A nanobody against ATP synthase subunit delta, mutation by mutation

The starting design is a nanobody modelled against ATP synthase subunit delta from Bacteroidales; the target sequence may represent one domain of that protein.

Target: MNAGILSVRYAKAFLEYTQETGHADRVFHQVNTLLKHPEVTPDKLEPELERFVELLVRNRRMEWLRFILRTYERMYYQSKGIKAVHLTSAVQSEALEQRLIRMLEKRFSCKVVLESVVDPSLIGGFVVRIDDYMLDASVRSKIESIRRQFIIQNNRIV

Starting nanobody: QVQLVESGGGSVQAGGSLRLSCAASGVTISKYSMGWFRQAPGKQREFVAAIIDLFNLIYYADSVKGRFTITRDNAKNTMYLQMDSLKPEDTAVYYCNAVRALGGPGSPNYWGQGTQVTVSS

Predicted structure:
Amino acid sequence: MNAGILSVRYAKAFLEYTQETGHADRVFHQVNTLLKHPEVTPDKLEPELERFVELLVRNRRMEWLRFILRTYERMYYQSKGIKAVHLTSAVQSEALEQRLIRMLEKRFSCKVVLESVVDPSLIGGFVVRIDDYMLDASVRSKIESIRRQFIIQNNRIV
Amino acid sequence: QVQLVESGGGSVQAGGSLRLSCAASGVTISKYSMGWFRQAPGKQREFVAAIIDLFNLIYYADSVKGRFTITRDNAKNTMYLQMDSLKPEDTAVYYCNAVRALGGPGSPNYWGQGTQVTVSS
Repeated sequence: MNAGILSVRYAKAFLEYTQETGHADRVFHQVNTLLKHPEVTPDKLEPELERFVELLVRNRRMEWLRFILRTYERMYYQSKGIKAVHLTSAVQSEALEQRLIRMLEKRFSCKVVLESVVDPSLIGGFVVRIDDYMLDASVRSKIESIRRQFIIQNNRIV
Repeated sequence: QVQLVESGGGSVQAGGSLRLSCAASGVTISKYSMGWFRQAPGKQREFVAAIIDLFNLIYYADSVKGRFTITRDNAKNTMYLQMDSLKPEDTAVYYCNAVRALGGPGSPNYWGQGTQVTVSS
């Protein structure tokens, strides 16, 4: 079973359904929140999402829910002409975030949505992910690269 | 190891009642979407009822709505299916299912071995 093909089929159907009901933006917001904070149970599920969950339960596809919803998010952004950018930084900086948005909107000539997470384990710097591309400019990555060079040189594990 | 064990099946006359139990070990059922499915001879396994704990939702198949009640006792780590007003078409092997909502690829999808329910005319 190919998770990519399955996820595309269900996600496309879900997106089209939410567009048909006129609630695509509201449903997307709830899905985005659920994926960011899976530990938090919402008081009220959007009717379209509730109906979609019922469909997956009935078809025994609940084990694919997370991948379907992530694929749905990507399709939603594509449908809006929006470039989704994921920033992981060692420290919070609203000024950096705003500068990144302006620079990326100019470079890609489209609206950019920045999703920011703070991860002190980076030690310093940041990681930027856009579509299939990733730029890892963290201090952690630089230290890990040096560590891997020592491990490969000692020929213990590749 | 995760194990789901169904019990409470048996033979009953039409109009009777049965209560199925699904005792879980190796998992905390409150963290899973729990469900009942059934399979009659020569038919595909079909949905009966589910509790989707993450979303606080309960679903029933149309054919059992109003007759069956799914419940969960987290202290006993056990899910139940109360089946009232049973009909011959309810005859099937009943399976307990546990699936982790918002899980990743290959997220656990556990099934019990099933319990037979037979409803006589």

Residues are numbered sequentially along each chain, without an antibody numbering scheme. All structures and binding outcomes here come from calculation, and none has been measured.

The nanobody lies across several target helices and adjoining loops. In CDR2, Phe55 meets a hydrophobic patch formed by target Leu34, Leu45, Val53 and Leu65, while Leu57 and Tyr59 follow the helix carrying target Glu50, Glu54 and Val57. In CDR3, Leu102 rests against target Pro38 and Leu65, Pro105 meets target Phe67, and Asn109 hydrogen-bonds to target Glu63. The framework also takes part, with Phe37 and Trp111 against target Arg60, and Phe47 against target Val57 and Arg58. This design is the initial running best, and each mutant is made from, and compared with, whichever design currently holds that place.

1. Changing glycine 103 to alanine in CDR3 is predicted to be neutral. The glycine only grazes target Glu63, Arg66 and Phe67, and the alanine forms no lasting contact. The added methyl group apparently has nothing to rest against, and the starting design stays.

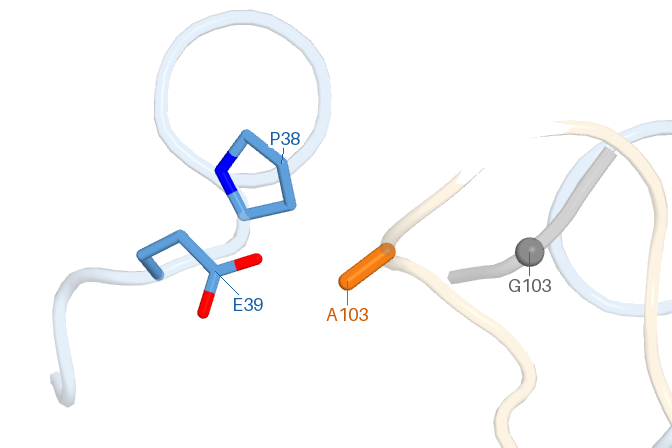
Glycine 103 to alanine near target Pro38 and Glu39, with the old binder laid onto the new pose, the old residue in gray, the new in orange and the target in blue. These views use one predicted model apiece and draw its polar contacts as dashes; the discussion ignores those that don't recur across predictions.

2. Glycine 104 to leucine together with asparagine 109 to valine, both in CDR3, is disfavored by the calculation. Gly104 skims target Glu63 and Phe67, whereas the leucine finds no steady partner. Val109 still touches target Glu63 but lacks the amide that hydrogen-bonded to it. The cost could lie there or in losing glycine's backbone freedom; the pair does not separate the two.

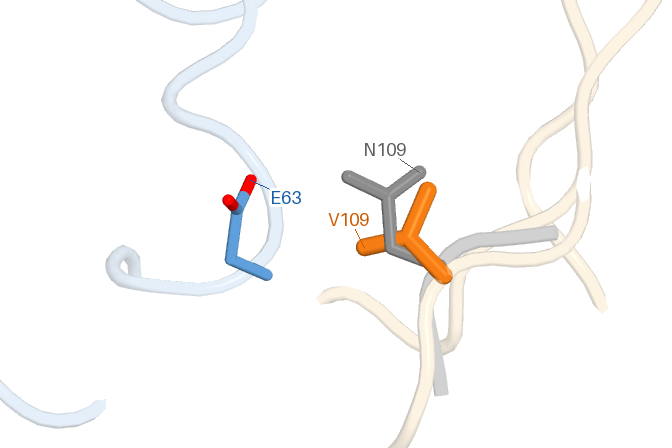
Asparagine 109 to valine beside target Glu63.

3. The calculation disfavors isoleucine 52 to methionine in CDR2. The longer side chain keeps the contacts with target Val57 and Met62 and reaches Val53 as well. Elsewhere, binder Arg45 settles against target Arg60, but binder Phe55 loses target Leu34. A flexible methionine may fit less snugly than a branched isoleucine, or may displace its neighbours, so an added contact need not be a gain.

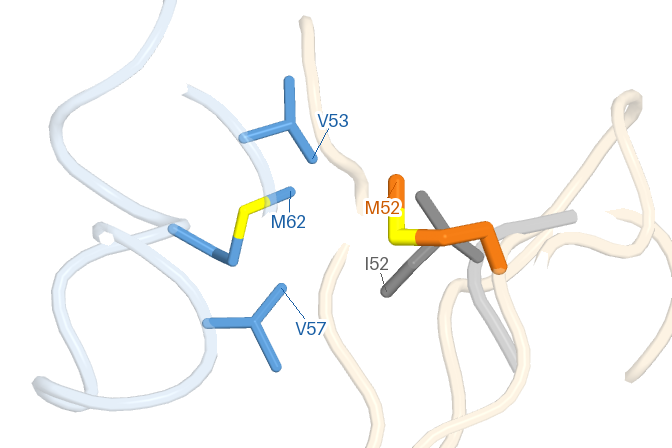
Isoleucine 52 to methionine with target Val53, Val57 and Met62.

4. Serine 33 to tyrosine in CDR1, combined with leucine 57 to phenylalanine in CDR2, is predicted to be strongly deleterious. Tyr33 presses on target Met62, which the serine only brushed, and Phe57 adds target Glu54 to the existing Glu50 contact. Binder Tyr59 gains a hydrogen bond to target Arg58, yet binder Phe47, Ile52 and Phe55 lose target Arg58, Val57 and Leu34, respectively. The added bulk may wedge the surrounding surfaces apart.

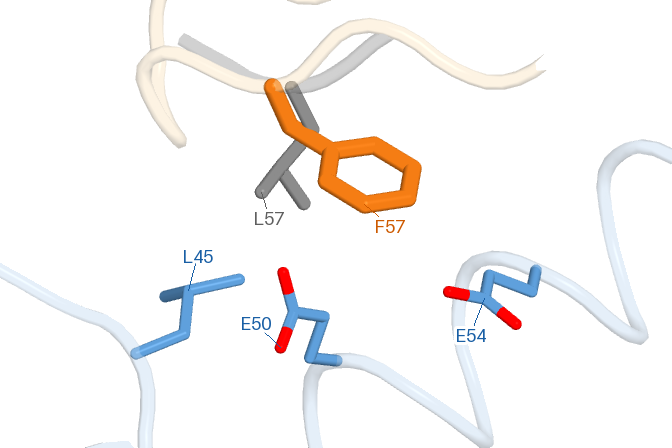
Leucine 57 to phenylalanine near target Leu45, Glu50 and Glu54.

5. Phenylalanine 55 to glutamate with alanine 101 to glycine is strongly disfavored. The mutant cannot be placed reliably on the target, so its contacts are unknown. Phe55 occupied the hydrophobic patch, where a carboxylate would presumably pay heavily for shedding its water. Ala101 had only a glancing contact with target Met62, though a glycine there could also loosen CDR3.

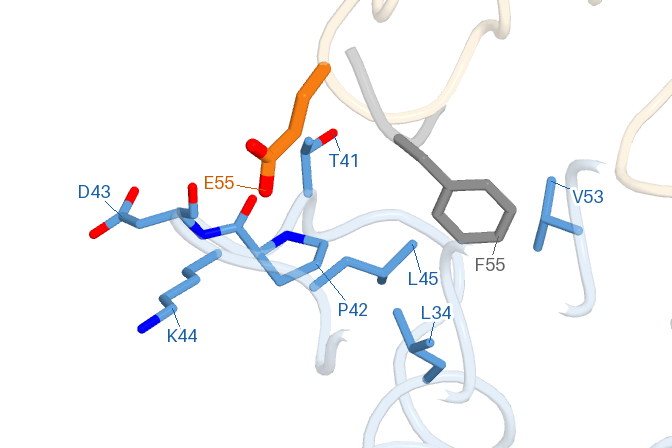
Phenylalanine 55 to glutamate, laid onto the earlier design's pose, among target residues including Leu34, Leu45 and Val53.

6. Phenylalanine 55 to leucine with alanine 101 to valine is predicted to be beneficial, and this mutant becomes the running best. Leu55 keeps target Leu34, Leu45 and Val53 while giving up Leu65, and Val101 has no persistent target contact. Binder Leu57 now reaches target Val53 and binder Tyr59 hydrogen-bonds to the backbone of target Glu54, although binder Ile52 loses target Val57. A smaller hydrophobic residue may let CDR2 settle closer, or the valine may steady CDR3; neither mutation can be credited alone.

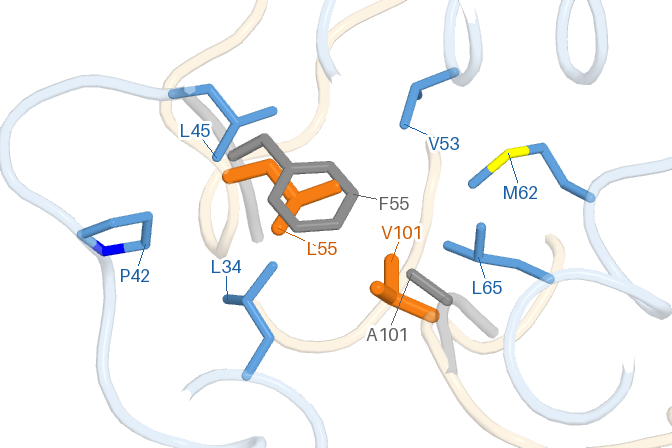
Phenylalanine 55 to leucine and alanine 101 to valine, with target Leu34, Pro42, Leu45, Val53, Met62 and Leu65.

7. Pairing lysine 31 to tyrosine in CDR1 with leucine 102 to asparagine in CDR3 is predicted to be highly deleterious. No dependable binding arrangement emerges. In the running best, Lys31 merely skirts target Glu39, whereas Leu102 sits against target Pro38, Leu65 and Arg66. A polar amide on that largely nonpolar surface is the likelier cause, although the tyrosine may contribute.

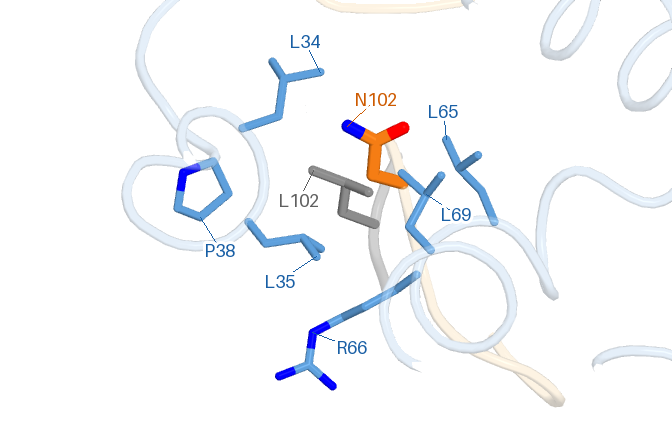
Leucine 102 to asparagine, laid onto the earlier design's pose, near target residues including Pro38, Leu65 and Arg66.

8. The calculation strongly disfavors leucine 57 to arginine combined with arginine 100 to glycine. Again the position of the nanobody is too uncertain to read contacts from. Leu57 lay against target Leu45, Glu50 and Val53, and although arginine could in principle pair with the glutamate, its charge may suit the hydrophobic neighbours poorly. Arg100 hardly engaged target Glu39 and Met62, but replacing it could alter the shape of CDR3.

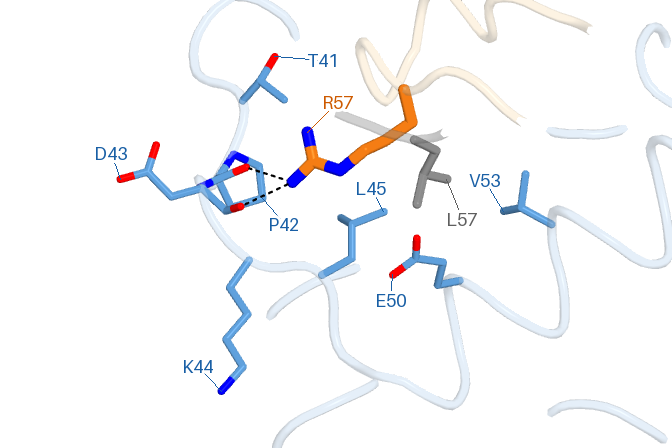
Leucine 57 to arginine, with target residues including Asp43, Leu45, Glu50 and Val53.

9. Leucine 102 to tryptophan is favored by the calculation and joins Leu55 and Val101 in the running best. The tryptophan retains target Pro38, Leu65 and Arg66, extends to Leu34, Leu35 and Leu69, and hydrogen-bonds to the backbone of Pro38. An indole offers a broad nonpolar face and an NH donor, which seems to suit a leucine-lined hollow with exposed backbone at its rim. Binder Ser33 also closes onto target Met62, and binder Asn56 gains a hydrogen bond to the backbone of target Asp43.

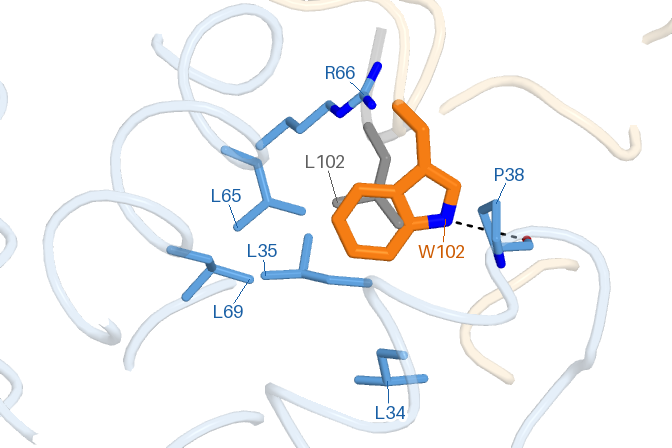
Leucine 102 to tryptophan among target Leu34, Leu35, Pro38, Leu65, Arg66 and Leu69.

10. Serine 33 to asparagine plus leucine 55 to serine is predicted to be deleterious. Asn33 has only a faint contact with target Met62. Ser55 trades target Val53 for Leu45 and hydrogen bonds to the backbone of target Pro42 and Asp43. Some nonpolar contacts form elsewhere, but binder Leu54 and Asn56 lose their hydrogen bonds to target Thr41 and Asp43, and binder Leu57 leaves target Val53. The new bonds may simply replace old ones while leaving Val53 less covered.

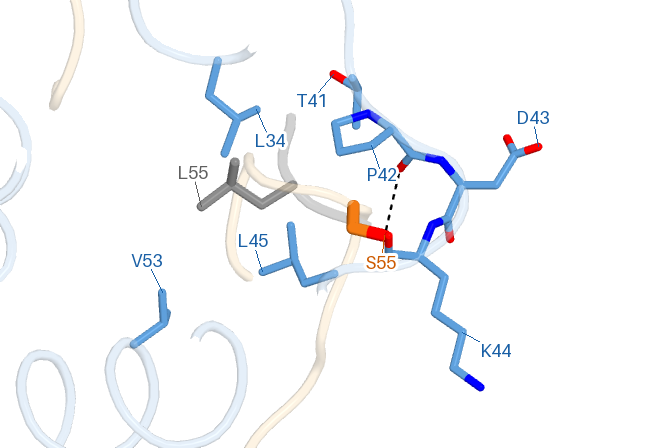
Leucine 55 to serine beside target residues including Thr41, Pro42, Asp43, Leu45 and Val53.

11. For asparagine 109 to leucine, the predicted effect is neutral, and the running best is unchanged. The hydrogen bond to target Glu63 disappears, leaving the leucine in light contact with target Arg60. That bond therefore looks dispensable here. This hints that mutant 2 suffered from Leu104 or from valine in particular, though its background was different.

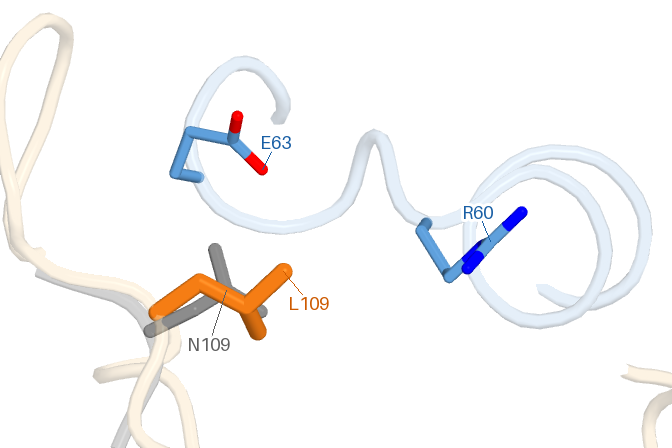
Asparagine 109 to leucine with target Arg60 and Glu63.

12. Alanine 50 to aspartate in CDR2 is predicted to be neutral and is not carried forward. The alanine scarcely reaches target Val57, while the aspartate lies against it. Any gain from closer contact may be cancelled by placing a charge beside a nonpolar side chain.

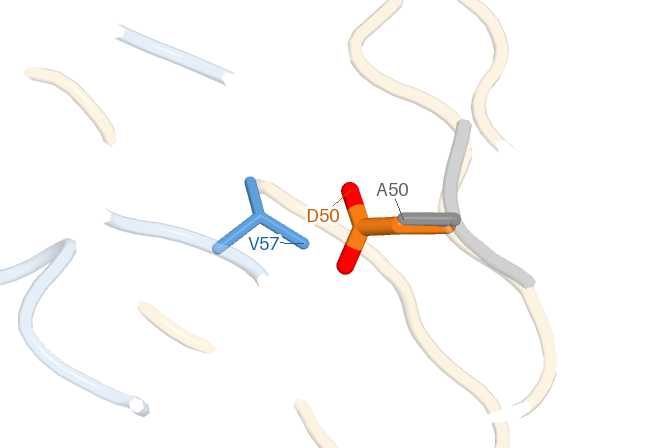
Alanine 50 to aspartate next to target Val57.

13. Changing aspartate 53 to asparagine in CDR2 is disfavored by the calculation. The aspartate only brushes target Thr41 and the asparagine has no stable partner, so the contacts do not explain the result. An effect on loop shape or charge balance is possible.

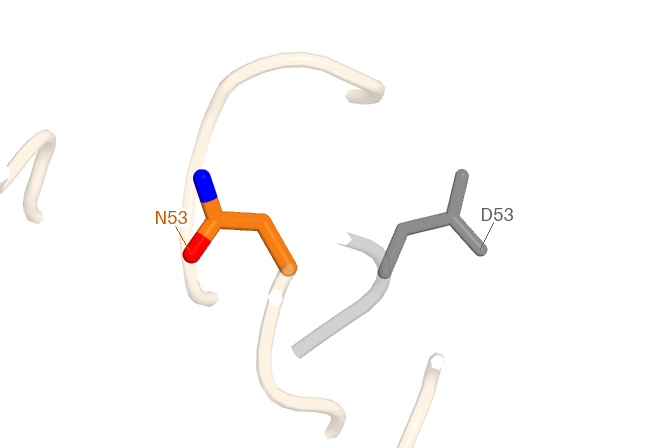
Aspartate 53 to asparagine, with no target residue close enough to be drawn.

14. The mutant carrying serine 33 to tyrosine and proline 105 to phenylalanine is predicted to be deleterious. Tyr33 keeps target Met62 and adds Val57. Pro105 rested on target Trp64 and Phe67, but the phenylalanine meets target Ala3 instead. Proline stacks well on aromatic rings and restrains a loop, so its loss may matter. However, Tyr33 also appears in the disfavored mutant 4 and could share the blame.

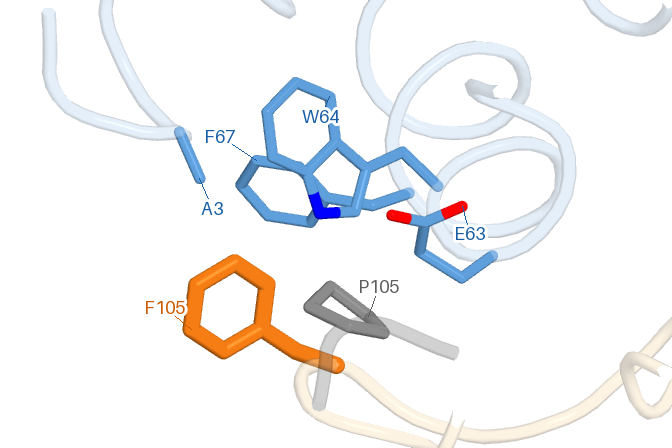
Proline 105 to phenylalanine with target Ala3, Glu63, Trp64 and Phe67.

15. The calculation disfavors tryptophan 102 to phenylalanine. The smaller ring holds target Pro38 and Leu65 but loses Leu34, Leu35, Arg66, Leu69 and the hydrogen bond to the Pro38 backbone. Binder Ser33 also slips off target Met62. Together with mutant 9, this suggests that an aromatic ring alone is insufficient, and that the indole's reach, its NH, or both are important.

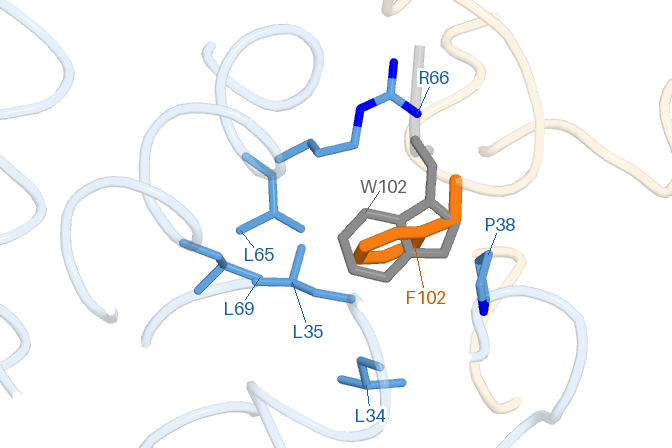
Tryptophan 102 to phenylalanine among target Leu34, Leu35, Pro38, Leu65, Arg66 and Leu69.

16. Serine 33 to leucine with tyrosine 59 to histidine is predicted to be neutral, leaving the running best in place. Leu33 adds target Val57 to the Met62 contact. Tyr59 lay along target Glu50, Val53, Glu54 and Val57, hydrogen-bonding to the backbone of both glutamates; His59 keeps only the contact with Glu54 and forms a hydrogen bond to target Arg58. Binder Leu57 loses target Leu45, and binder Tyr60 loses its backbone hydrogen bond to target Arg58. Gains and losses may offset each other, so neither mutation is necessarily neutral alone.

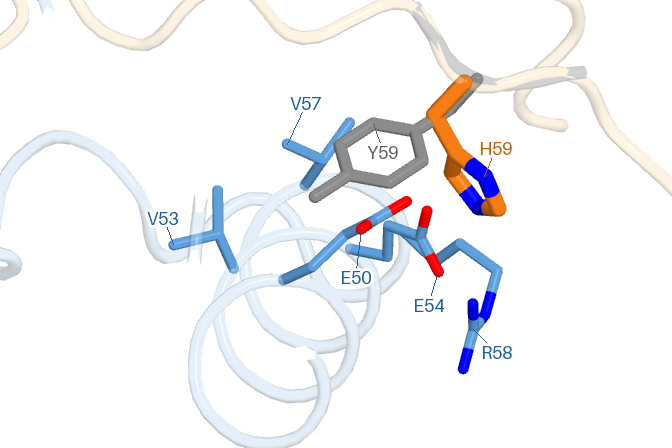
Tyrosine 59 to histidine along target Glu50, Val53, Glu54, Val57 and Arg58.

The best design overall is mutant 9, which carries phenylalanine 55 to leucine, alanine 101 to valine and leucine 102 to tryptophan. The calculation strongly favors it over the starting design, with moderate confidence in the modelled interface.

Final nanobody: QVQLVESGGGSVQAGGSLRLSCAASGVTISKYSMGWFRQAPGKQREFVAAIIDLLNLIYYADSVKGRFTITRDNAKNTMYLQMDSLKPEDTAVYYCNAVRVWGGPGSPNYWGQGTQVTVSS

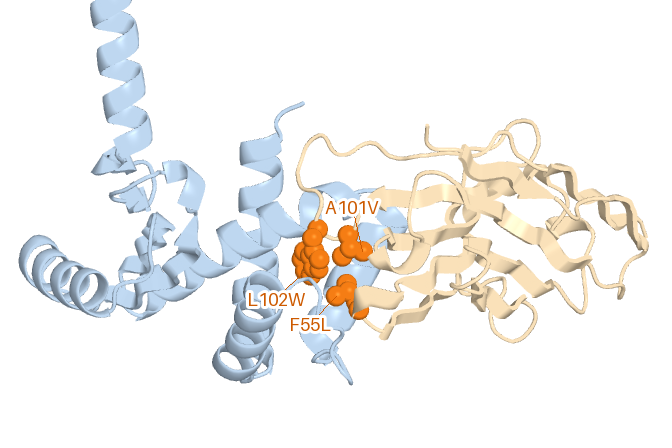
The whole final complex, with the target in pale blue, the binder in pale orange and the side chains that differ from the start as orange spheres.

Against this target, the predictions most clearly favor tryptophan at binder position 102, where it spans target Leu34, Leu35, Pro38, Leu65, Arg66 and Leu69 and outperforms both leucine and phenylalanine. In CDR2 they favor medium-sized hydrophobic residues at 55 and 57, near target Val53 and Leu45, although that evidence comes from paired mutations and Leu55 arrives together with Val101. Aspartate is preferred to asparagine at 53, and isoleucine to methionine at 52.

Around these positions, the favored design keeps hydrogen bonds from Leu54 and Asn56 to the target loop, Tyr59 along the target helix, Val99 on target Met62 and Glu63, and Pro105 on target Trp64 and Phe67. Framework Phe37 and Phe47 cover target Arg60, Val57 and Arg58. Binder positions 50, 103 and 109 each tolerate a substitution without predicted gain. The changes to avoid, judging from the disfavored pairs, are polar or charged residues at 55, 57 and 102, and added aromatic bulk at 33, 57 and 105. Overall, the predictions favor nonpolar side chains sized to their patch of the target, with hydrogen bonds that add to that fit.